Target, antitoxin HicB from Microbacteriaceae: MIRKLEATAIRDGKWWFIQIPELDTVGQARRISEIDDAAHEVAALWLNVDPSEVEVSVTVLIPDDVKSLWSVANEQESTAREAVKEAARLRREAVRMLADRGITQRDSARLLGLSTQRVNQLTHS

Starting antibody Fv, with heavy (H:) and light (L:) chains each numbered sequentially: VH: EVQLVESGGGLVQPGGSLRLSCAASGFSFSIKGFHWVRQSPGKGLEWVARITTSDGRTRYADSVKGRFTISADTSKNTAYLQMNSLRAEDTAIYYCSRKSWDNLGAFAYWGQGTLVTVSS VL: DIQMTQSPILLSASVGDRVTITCRASQDVENFLAWYQQRTNGSPRLLIYSASRLQSGVPSRFSGSRSGTDFTLTISSLQPEDIADYYCQQLHSQILTFGAGTKVEIK

Here is the predicted structure of the unmutated complex.
């Protein structure tokens, strides 16, 4: 039976510190590429078992200030995408209002500064 | 407030037994392990034992192997240290402590200690 | 077991002095070293973890450093409230060990 463990890793200065709460122990790695092997080695050693008897799933944590900035960037992008969708809805409504007043797609295109093709797309979207 | 509170210390004759308790409270995360650390005038701080609560695995300092037993009751957030065949050199203040994950495994949590005196 | 050789055993200094306590591990403990302060009748208090990281609430006059297996705790300007015993501890092995301690006093 393979024992499955969860670990986390966080950057601290020049090192990646690995935490395995279930074993009440820690490890470290110099490079991010070494984290999985280091966690596995520490776990097998701490349990005093063959390495094939344990698996460790490591979550590498982003520093809080970097994570916050990244989150703000993603939220700004999400807001921008929503604004683009609303603009598209409003443009479709404007074209519909011109059509309801009997204005041709060609004339609507001139009024809105669009191609006739684009007005047609907005009408049928 | 997070707290560790030791109890059960006292005066006992050589060869006797005592059972120490460490009650934990105020922690917002599950307790994964308990450690006992003792302090005597001649030896300073000495780690004694640990238990991991996930699987009950234990480790002991050589000076207490075979005489002391650490255990835990996770439903009560309490660890115990059963001390048998006590010797004069076991006279110490016994602290309960836990590792802190925010402190990369260092002992950030300590109780007030409980005094064990072994003398005839 | 990993021996932690701590020196000096007793350190007497004046207020404002720079104070240095050293700890040598008998084998590589990587960065798994902590420093504790213990005042008279108090419990140990974590000062430094991971060899050089300052614990929250500890004054910035405390610092830690590592050179191989040699570790140093420094108090840049000793204060009266720093009168205490200081201990290093390795947590690299499953058997944890402390240095013998350093008593710091004001002369």
């Amino acid at each position: 039976m393979i024992r499955k463990l969860e670990a986390t890793a966080i950057r601290d200065g020049k090192w990646w510190f690995i935490q395995i709460p279930e074993l009440d122990t820690v490890g470290q790695a110099r490079r991010i590429s070494e984290i999985d092997d280091a966690a596995h080695e520490v776990a097998a050693l701490w349990l005093n078992v063959d390495p094939s008897e344990v698996e460790v799933s490591v979550t590498v944590l982003i520093p809080d200030d970097v994570k916050s900035l990244w989150s703000v960037a993603n939220e700004q992008e999400s807001t921008a995408r929503e604004a683009v969708k609303e603009a598209a809805r409003l443009r479709r409504e404007a074209v519909r209002m011109l059509a309801d007043r009997g204005i041709t797609q060609r004339d609507s295109a001139r009024l809105l500064g669009l191609s006739t093709q684009r007005v047609n797309q907005l009408t049928h979207s | 407030e997070v707290q560790l509170v030791e109890s059960g210390g006292g005066l006992v004759q050589p060869g006797g037994s005592l059972r120490l308790s460490c009650a934990a409270s105020g922690f917002s995360f599950s307790i994964k392990g308990f450690h006992w650390v003792r302090q005597s005038p001649g030896k300073g701080l000495e780690w004694v034992a640990r238990i991991t609560t996930s699987d009950g695995r234990t480790r002991y300092a050589d000076s207490v192997k075979g005489r002391f037993t650490i255990s835990a009751d996770t439903s009560k957030n309490t660890a115990y240290l059963q001390m048998n065949s006590l010797r004069a050199e076991d006279t110490a203040i016994y602290y309960c402590s836990r590792k802190s994950w925010d402190n990369l495994g260092a002992f950030a949590y300590w109780g007030q200690g409980t005094l064990v005196t072994v003398s005839s | 077991d990993i021996q932690m050789t701590q020196s000096p055993i007793l350190l007497s200094a004046s207020v404002g002095d720079r104070v240095t306590i050293t700890c040598r591990a008998s084998q590589d403990v990587e960065n798994f070293l902590a420093w504790y302060q213990q005042r008279t009748n108090g419990s140990p208090r974590l000062l430094i973890y991971s060899a050089s990281r300052l614990q929250s609430g500890v004054p910035s006059r405390f610092s830690g450093s590592r050179s191989g297996t040699d570790f140093t705790l420094t108090i840049s300007s000793l204060q009266p409230e720093d009168i205490a015993d200081y201990y290093c501890q390795q947590l690299h092995s499953q058997i944890l060990t402390f240095g013998a301690g350093t008593k710091v006093e004001i002369k």

All structures and effects described here were predicted, and none was measured.

## Variant 1: L:Ser50

Given the mutation of L:serine 50 to arginine, the binder was predicted to bind better. This CDR-L2 serine had only grazed target Asp12 and Phe17. Arginine formed a salt bridge with Asp12, lay against Phe17 and hydrogen-bonded to target Gln28, so both its reach and its charge probably helped. This variant became the template.

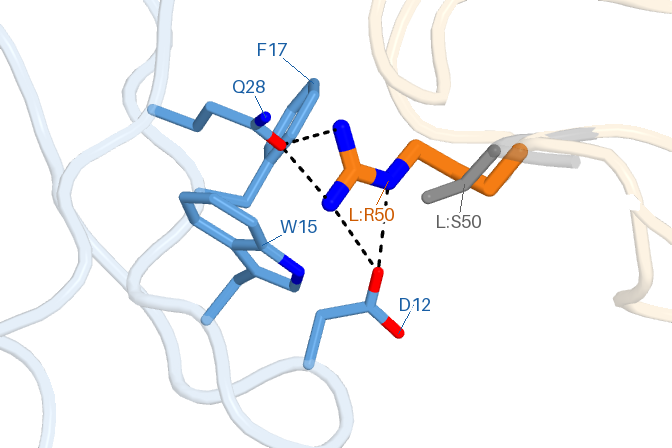
L:serine 50 (gray) to arginine (orange), with target Asp12, Trp15, Phe17 and Gln28 in blue. Throughout, dashed lines are the polar contacts of just the one model drawn; the description keeps to bonds found in a majority of the models.

## Variant 2: L:Phe32

Checked in silico, L:phenylalanine 32 to histidine looked like a wash, and the template stood. The CDR-L1 phenyl ring had covered target Phe17, Val26, Gly27 and Gln28, whereas the smaller, more polar histidine only brushed Phe17 and Val26. H:Leu104 also left target Asp12. A new hydrogen bond from H:Ser54 to target Arg3 may have offset these losses.

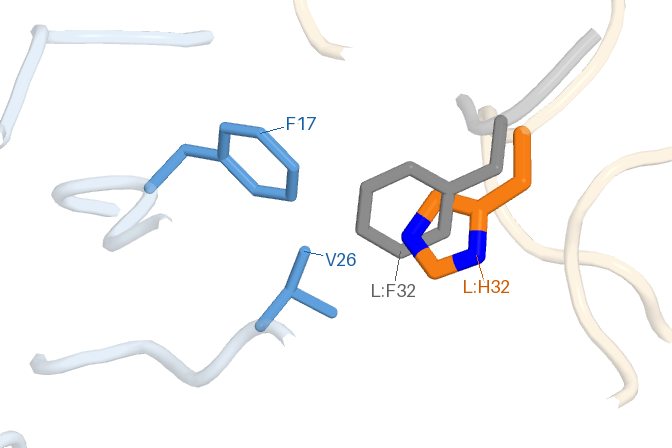
L:phenylalanine 32 to histidine near target Phe17 and Val26, with the old binder overlaid on the new pose.

## Variant 3: L:Arg53

In this binder, L:arginine 53 to threonine left predicted binding about the same and was not kept. The CDR-L2 salt bridge to target Asp12 became a hydrogen bond, while H:Leu104 lost contact with Asp12 and L:Arg50 lost its bond to target Gln28. In possible compensation, H:Arg50 and H:Lys99 gained salt bridges to target Asp24, and H:Ser54 bonded to target Arg3.

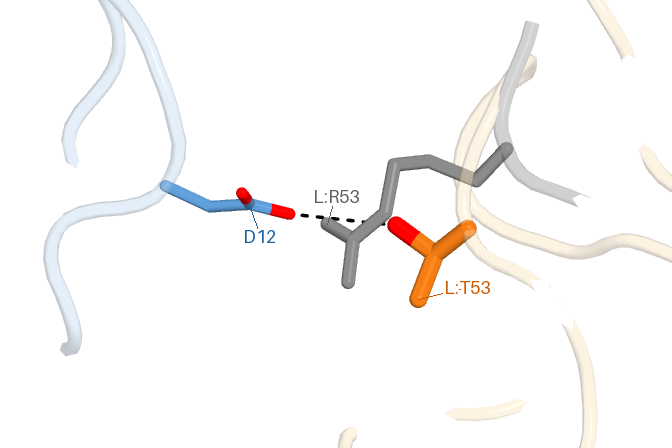
L:arginine 53 to threonine beside target Asp12.

## Variant 4: H:Asp55

When H:aspartate 55 to glutamate was modeled, the complex was essentially unaffected. Either acid at this CDR-H2 position rested against target Arg3 and formed a salt bridge with it, so the extra methylene apparently added nothing. The template kept aspartate.

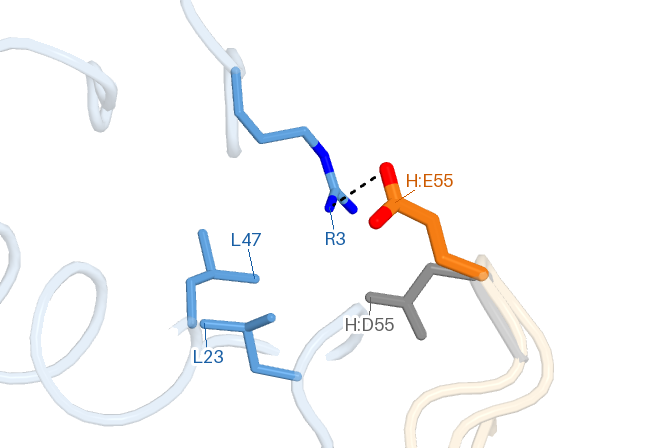
H:aspartate 55 to glutamate with target Arg3, Leu23 and Leu47.

## Variant 5: H:His35

With H:histidine 35 to arginine included, the binder was predicted to track the template closely. In CDR-H1, the hydrogen bond to target Asp24 became a salt bridge, and H:Lys32 settled against Asp24 too. At target Gln28, L:Asn31 gained a hydrogen bond as L:Glu30 lost its packing. The cost of stripping water from the new charge may have canceled its benefit, and histidine stayed.

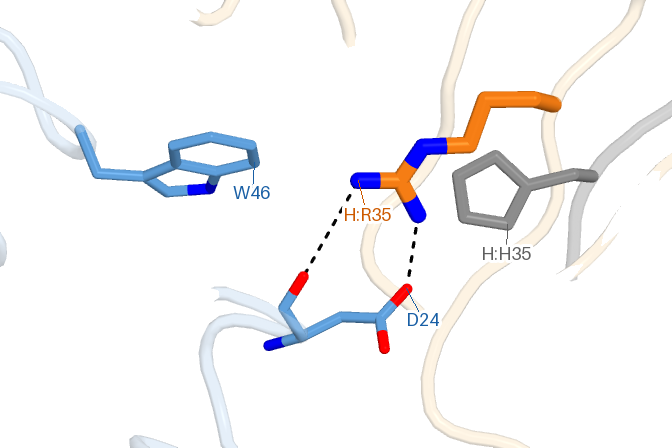
H:histidine 35 to arginine with target Asp24 and Trp46.

## Variant 6: L:Asn31

Given L:asparagine 31 to aspartate, the binder was expected to bind worse, and the mutation was dropped. The CDR-L1 asparagine had lightly touched target Trp15 and Gln28. The variant could not be placed reliably on the target, so its contacts offered no explanation, though an added negative charge beside L:Glu30 may have been unfavorable.

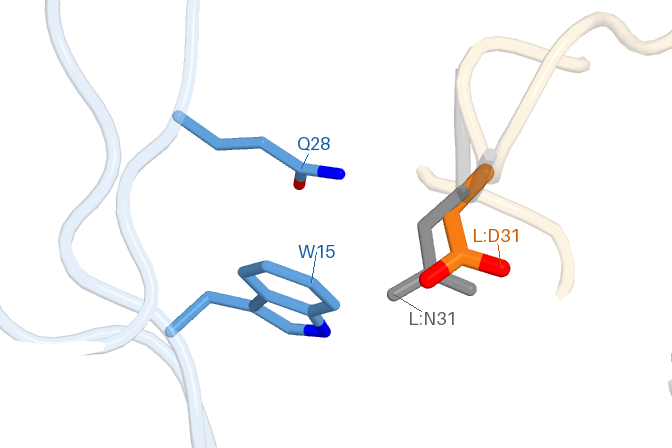
L:asparagine 31 to aspartate with target Trp15 and Gln28.

## Variant 7: H:Thr52

In silico, H:threonine 52 to histidine looked like a downgrade. The CDR-H2 threonine had nestled against target Leu23, and no dependable binding geometry emerged with histidine. The ring may have been too bulky for that space. The template kept threonine.

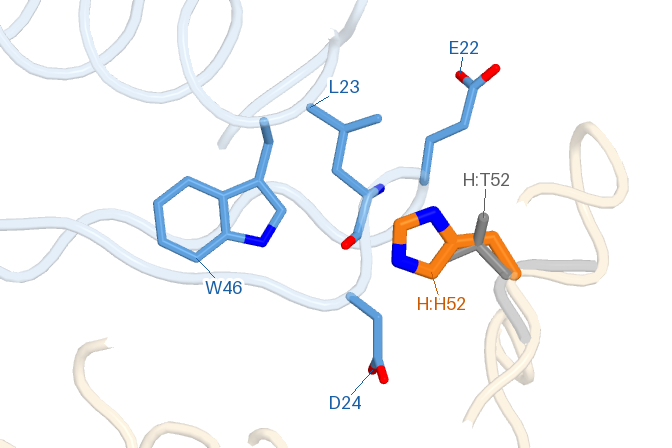
H:threonine 52 to histidine with target Glu22, Leu23, Asp24 and Trp46.

## Variant 8: H:Trp101

In this binder, H:tryptophan 101 to leucine reduced predicted binding and was discarded. The CDR-H3 tryptophan had spread across target Gln19, Pro21, Asp24 and Val26, with its backbone hydrogen-bonded to Gln19. Leucine probably could not cover so broad a surface, although the variant's placement was too uncertain to show this.

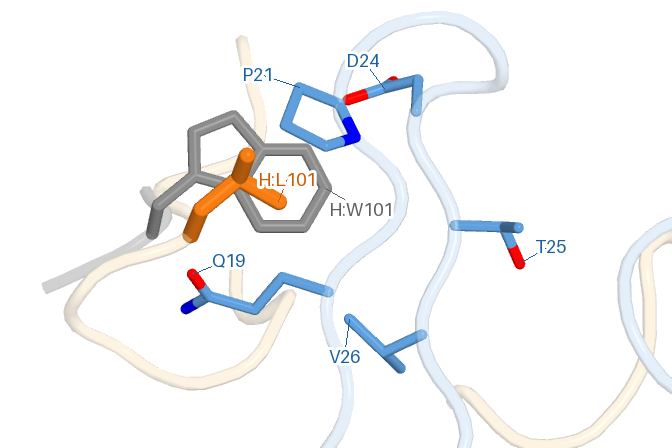
H:tryptophan 101 to leucine with target Gln19, Pro21, Asp24, Thr25 and Val26.

## Variant 9: H:Lys99

When H:lysine 99 to tyrosine was modeled, the complex was strongly destabilized. The CDR-H3 lysine had lain along target Asp24 and hydrogen-bonded to its backbone. Tyrosine gave no trustworthy pose, but a flexible, positive side chain plausibly suited this acidic spot better than a rigid, neutral ring. Lysine stayed.

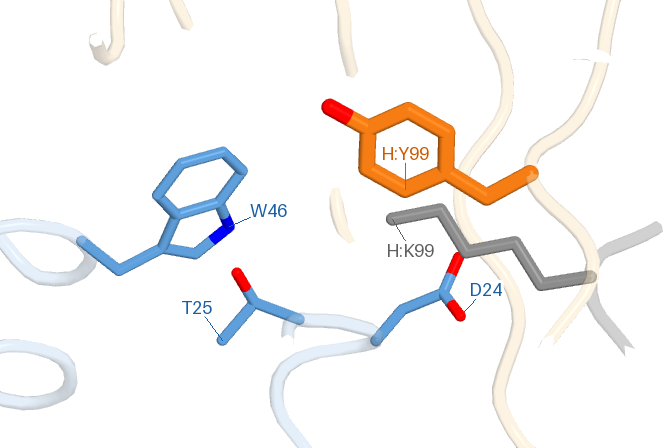
H:lysine 99 to tyrosine with target Asp24, Thr25 and Trp46.

## Variant 10: H:Arg50

With H:arginine 50 to tryptophan included, the binder was predicted to outbind the template. The CDR-H2 arginine had hardly reached target Trp46. Tryptophan packed against both Trp46 and target Asp24 and hydrogen-bonded to the latter, suggesting that its broad ring and NH donor suited this part-aromatic, part-acidic patch. Nearby, H:Thr52 traded contact with target Leu23 for a hydrogen bond to the backbone of target Glu22, and H:Arg59 bonded to the Trp46 backbone. The mutation joined L:Arg50 in the template.

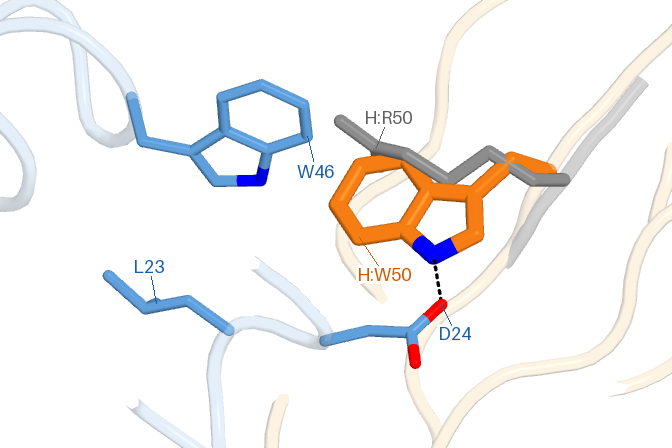
H:arginine 50 to tryptophan with target Leu23, Asp24 and Trp46.

## Variant 11: L:Arg53

Given L:arginine 53 to asparagine, the binder was predicted to bind worse, so arginine stayed. Like threonine earlier, asparagine replaced the salt bridge to target Asp12 with a hydrogen bond, and the same H:Leu104 and L:Arg50 contacts disappeared. This time nothing was gained elsewhere, and H:Arg59 lost its bond to target Trp46. That may explain the different outcomes, although the templates also differed.

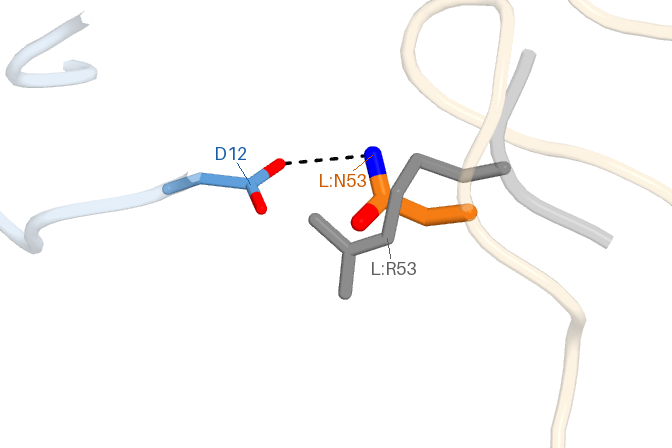
L:arginine 53 to asparagine beside target Asp12.

## Variant 12: H:Arg59

Checked computationally, H:arginine 59 to proline looked like a major downgrade and was rejected. Proline gave up the hydrogen bond to the backbone of target Trp46 and made no lasting contact. Hydrogen bonds from H:Trp50 to target Asp24 and from L:Glu30 to target Gln28 also vanished. Proline may have distorted the CDR-H2 strand, outweighing any relief as H:Arg57 moved clear of the like-charged target Arg3.

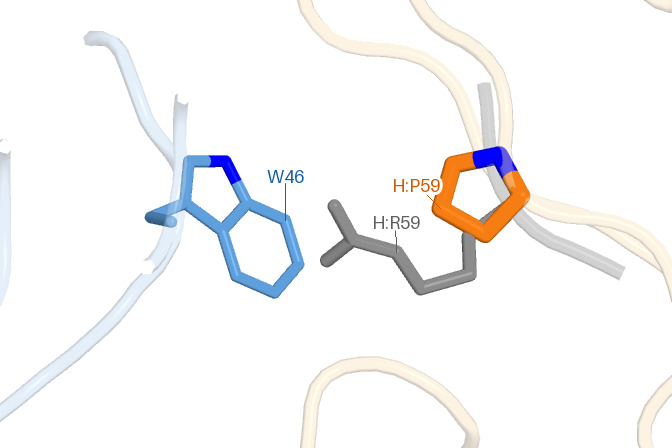
H:arginine 59 to proline beside target Trp46.

## Variant 13: H:Leu104

In this binder, H:leucine 104 to aspartate weakened computed binding and was not carried forward. The CDR-H3 residue exchanged packing against target Asp12 and Phe17 for a hydrogen bond to target Gln19. H:Trp101 reached target Thr25 and L:Asn31 engaged target Phe17 and Gln28, but L:Glu30 and L:Arg50 lost their bonds to Gln28. An acid was probably a poor neighbor for both the Phe17 ring and the Asp12 charge.

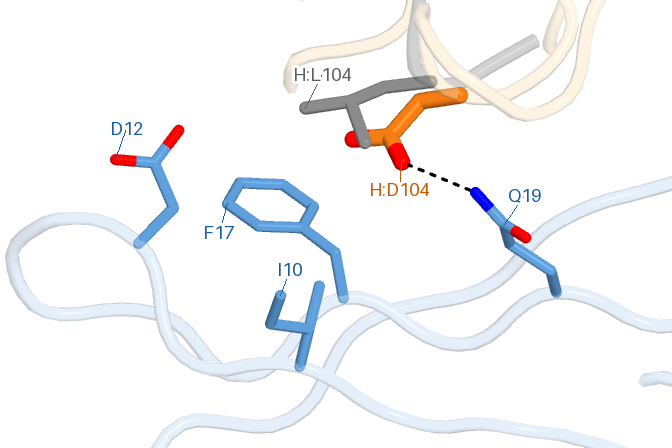
H:leucine 104 to aspartate with target Ile10, Asp12, Phe17 and Gln19.

## Variant 14: H:Ser54

When H:serine 54 to asparagine was modeled, the complex was greatly destabilized. Asparagine still touched target Glu22 but lost the hydrogen bond to its backbone, and L:Glu30 lost its bond to target Gln28. The short hydroxyl probably fitted this CDR-H2 turn better, though these changes only partly explained so large a drop. The template kept serine.

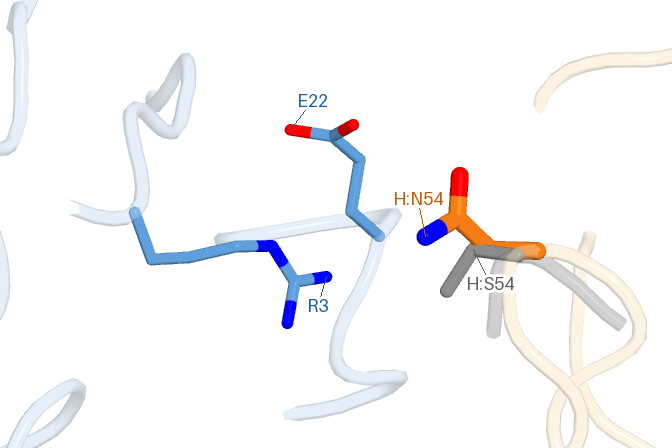
H:serine 54 to asparagine with target Arg3 and Glu22.

## Variant 15: L:Phe32

With L:phenylalanine 32 to tyrosine included, the binder was expected to underperform the template. Tyrosine still packed against target Phe17, Val26 and Gln28, though no longer Gly27, and added hydrogen bonds to the Gly27 and Gln28 backbone. The contacts did not explain the decline, and phenylalanine stayed.

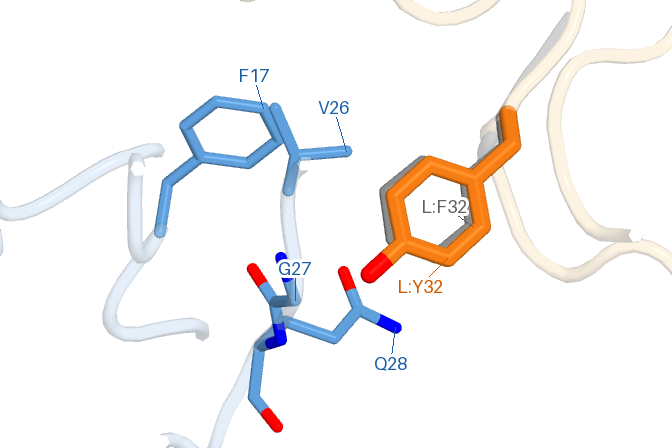
L:phenylalanine 32 to tyrosine with target Phe17, Val26, Gly27 and Gln28.

## Variant 16: H:Gly105

Given H:glycine 105 to phenylalanine, the binder was predicted to bind better. The CDR-H3 glycine had only skimmed target Val26, whereas the ring lay against target Phe17, Gln19 and Val26, probably filling a largely hydrophobic gap. The loop's other contacts shifted: H:Lys99 gained a salt bridge to target Asp24, H:Leu104 met Gln19 through packing and a backbone hydrogen bond, and H:Trp101 no longer rested on target Gln19, Pro21 or Asp24. The mutation was kept.

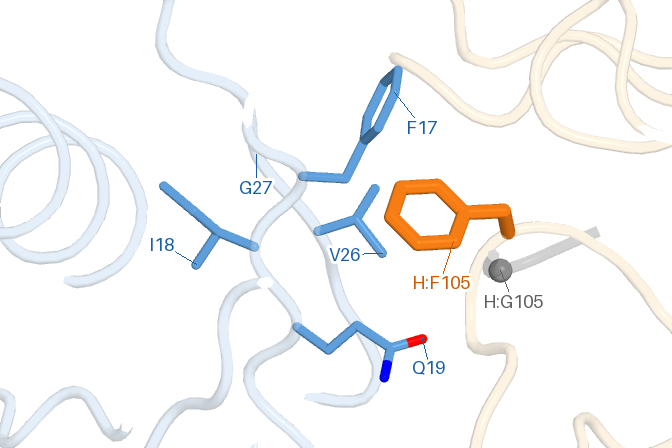
H:glycine 105 to phenylalanine with target Phe17, Ile18, Gln19, Val26 and Gly27.

## The resulting design

The best design combined L:serine 50 to arginine, H:arginine 50 to tryptophan and H:glycine 105 to phenylalanine. It was predicted to bind far better than the starting Fv, with moderate confidence in the modeled interface.

Final sequence: VH: EVQLVESGGGLVQPGGSLRLSCAASGFSFSIKGFHWVRQSPGKGLEWVAWITTSDGRTRYADSVKGRFTISADTSKNTAYLQMNSLRAEDTAIYYCSRKSWDNLFAFAYWGQGTLVTVSS VL: DIQMTQSPILLSASVGDRVTITCRASQDVENFLAWYQQRTNGSPRLLIYRASRLQSGVPSRFSGSRSGTDFTLTISSLQPEDIADYYCQQLHSQILTFGAGTKVEIK

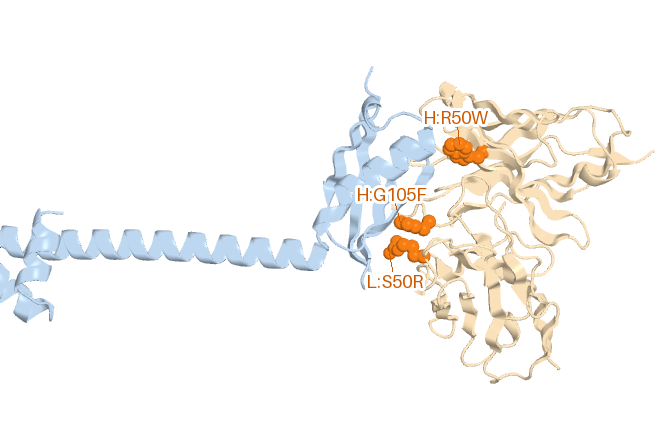
The final complex, with the target pale blue, the binder pale orange and the mutated side chains as orange spheres.

## What the predictions favored

The predictions favored large side chains where the binder had scarcely reached the target: arginine at L:50 for target Asp12 and Phe17, tryptophan at H:50 for target Asp24 and Trp46, and phenylalanine at H:105 for target Phe17 and Val26, on the strand surface that L:Phe32 also covered.

Around these, they favored keeping a flexible positive charge at H:Lys99, small hydroxyl-bearing residues at H:Thr52 and H:Ser54 near the target Glu22 backbone, and a hydrophobic residue at H:Leu104. Either acid at H:55 suited target Arg3, while L:Arg53 paired with target Asp12. H:Trp101 and H:Arg59 also seemed worth keeping, although both were tested before H:Phe105 arrived and neither featured in the final contacts.

The predictions argued most strongly against tyrosine at H:99, proline at H:59 and asparagine at H:54. They also disfavored aspartate at L:31 or H:104, histidine at H:52, leucine at H:101, asparagine at L:53 and tyrosine at L:32. An extra hydrogen bond or salt bridge was no assurance of progress, and every predicted gain included new packing against the target.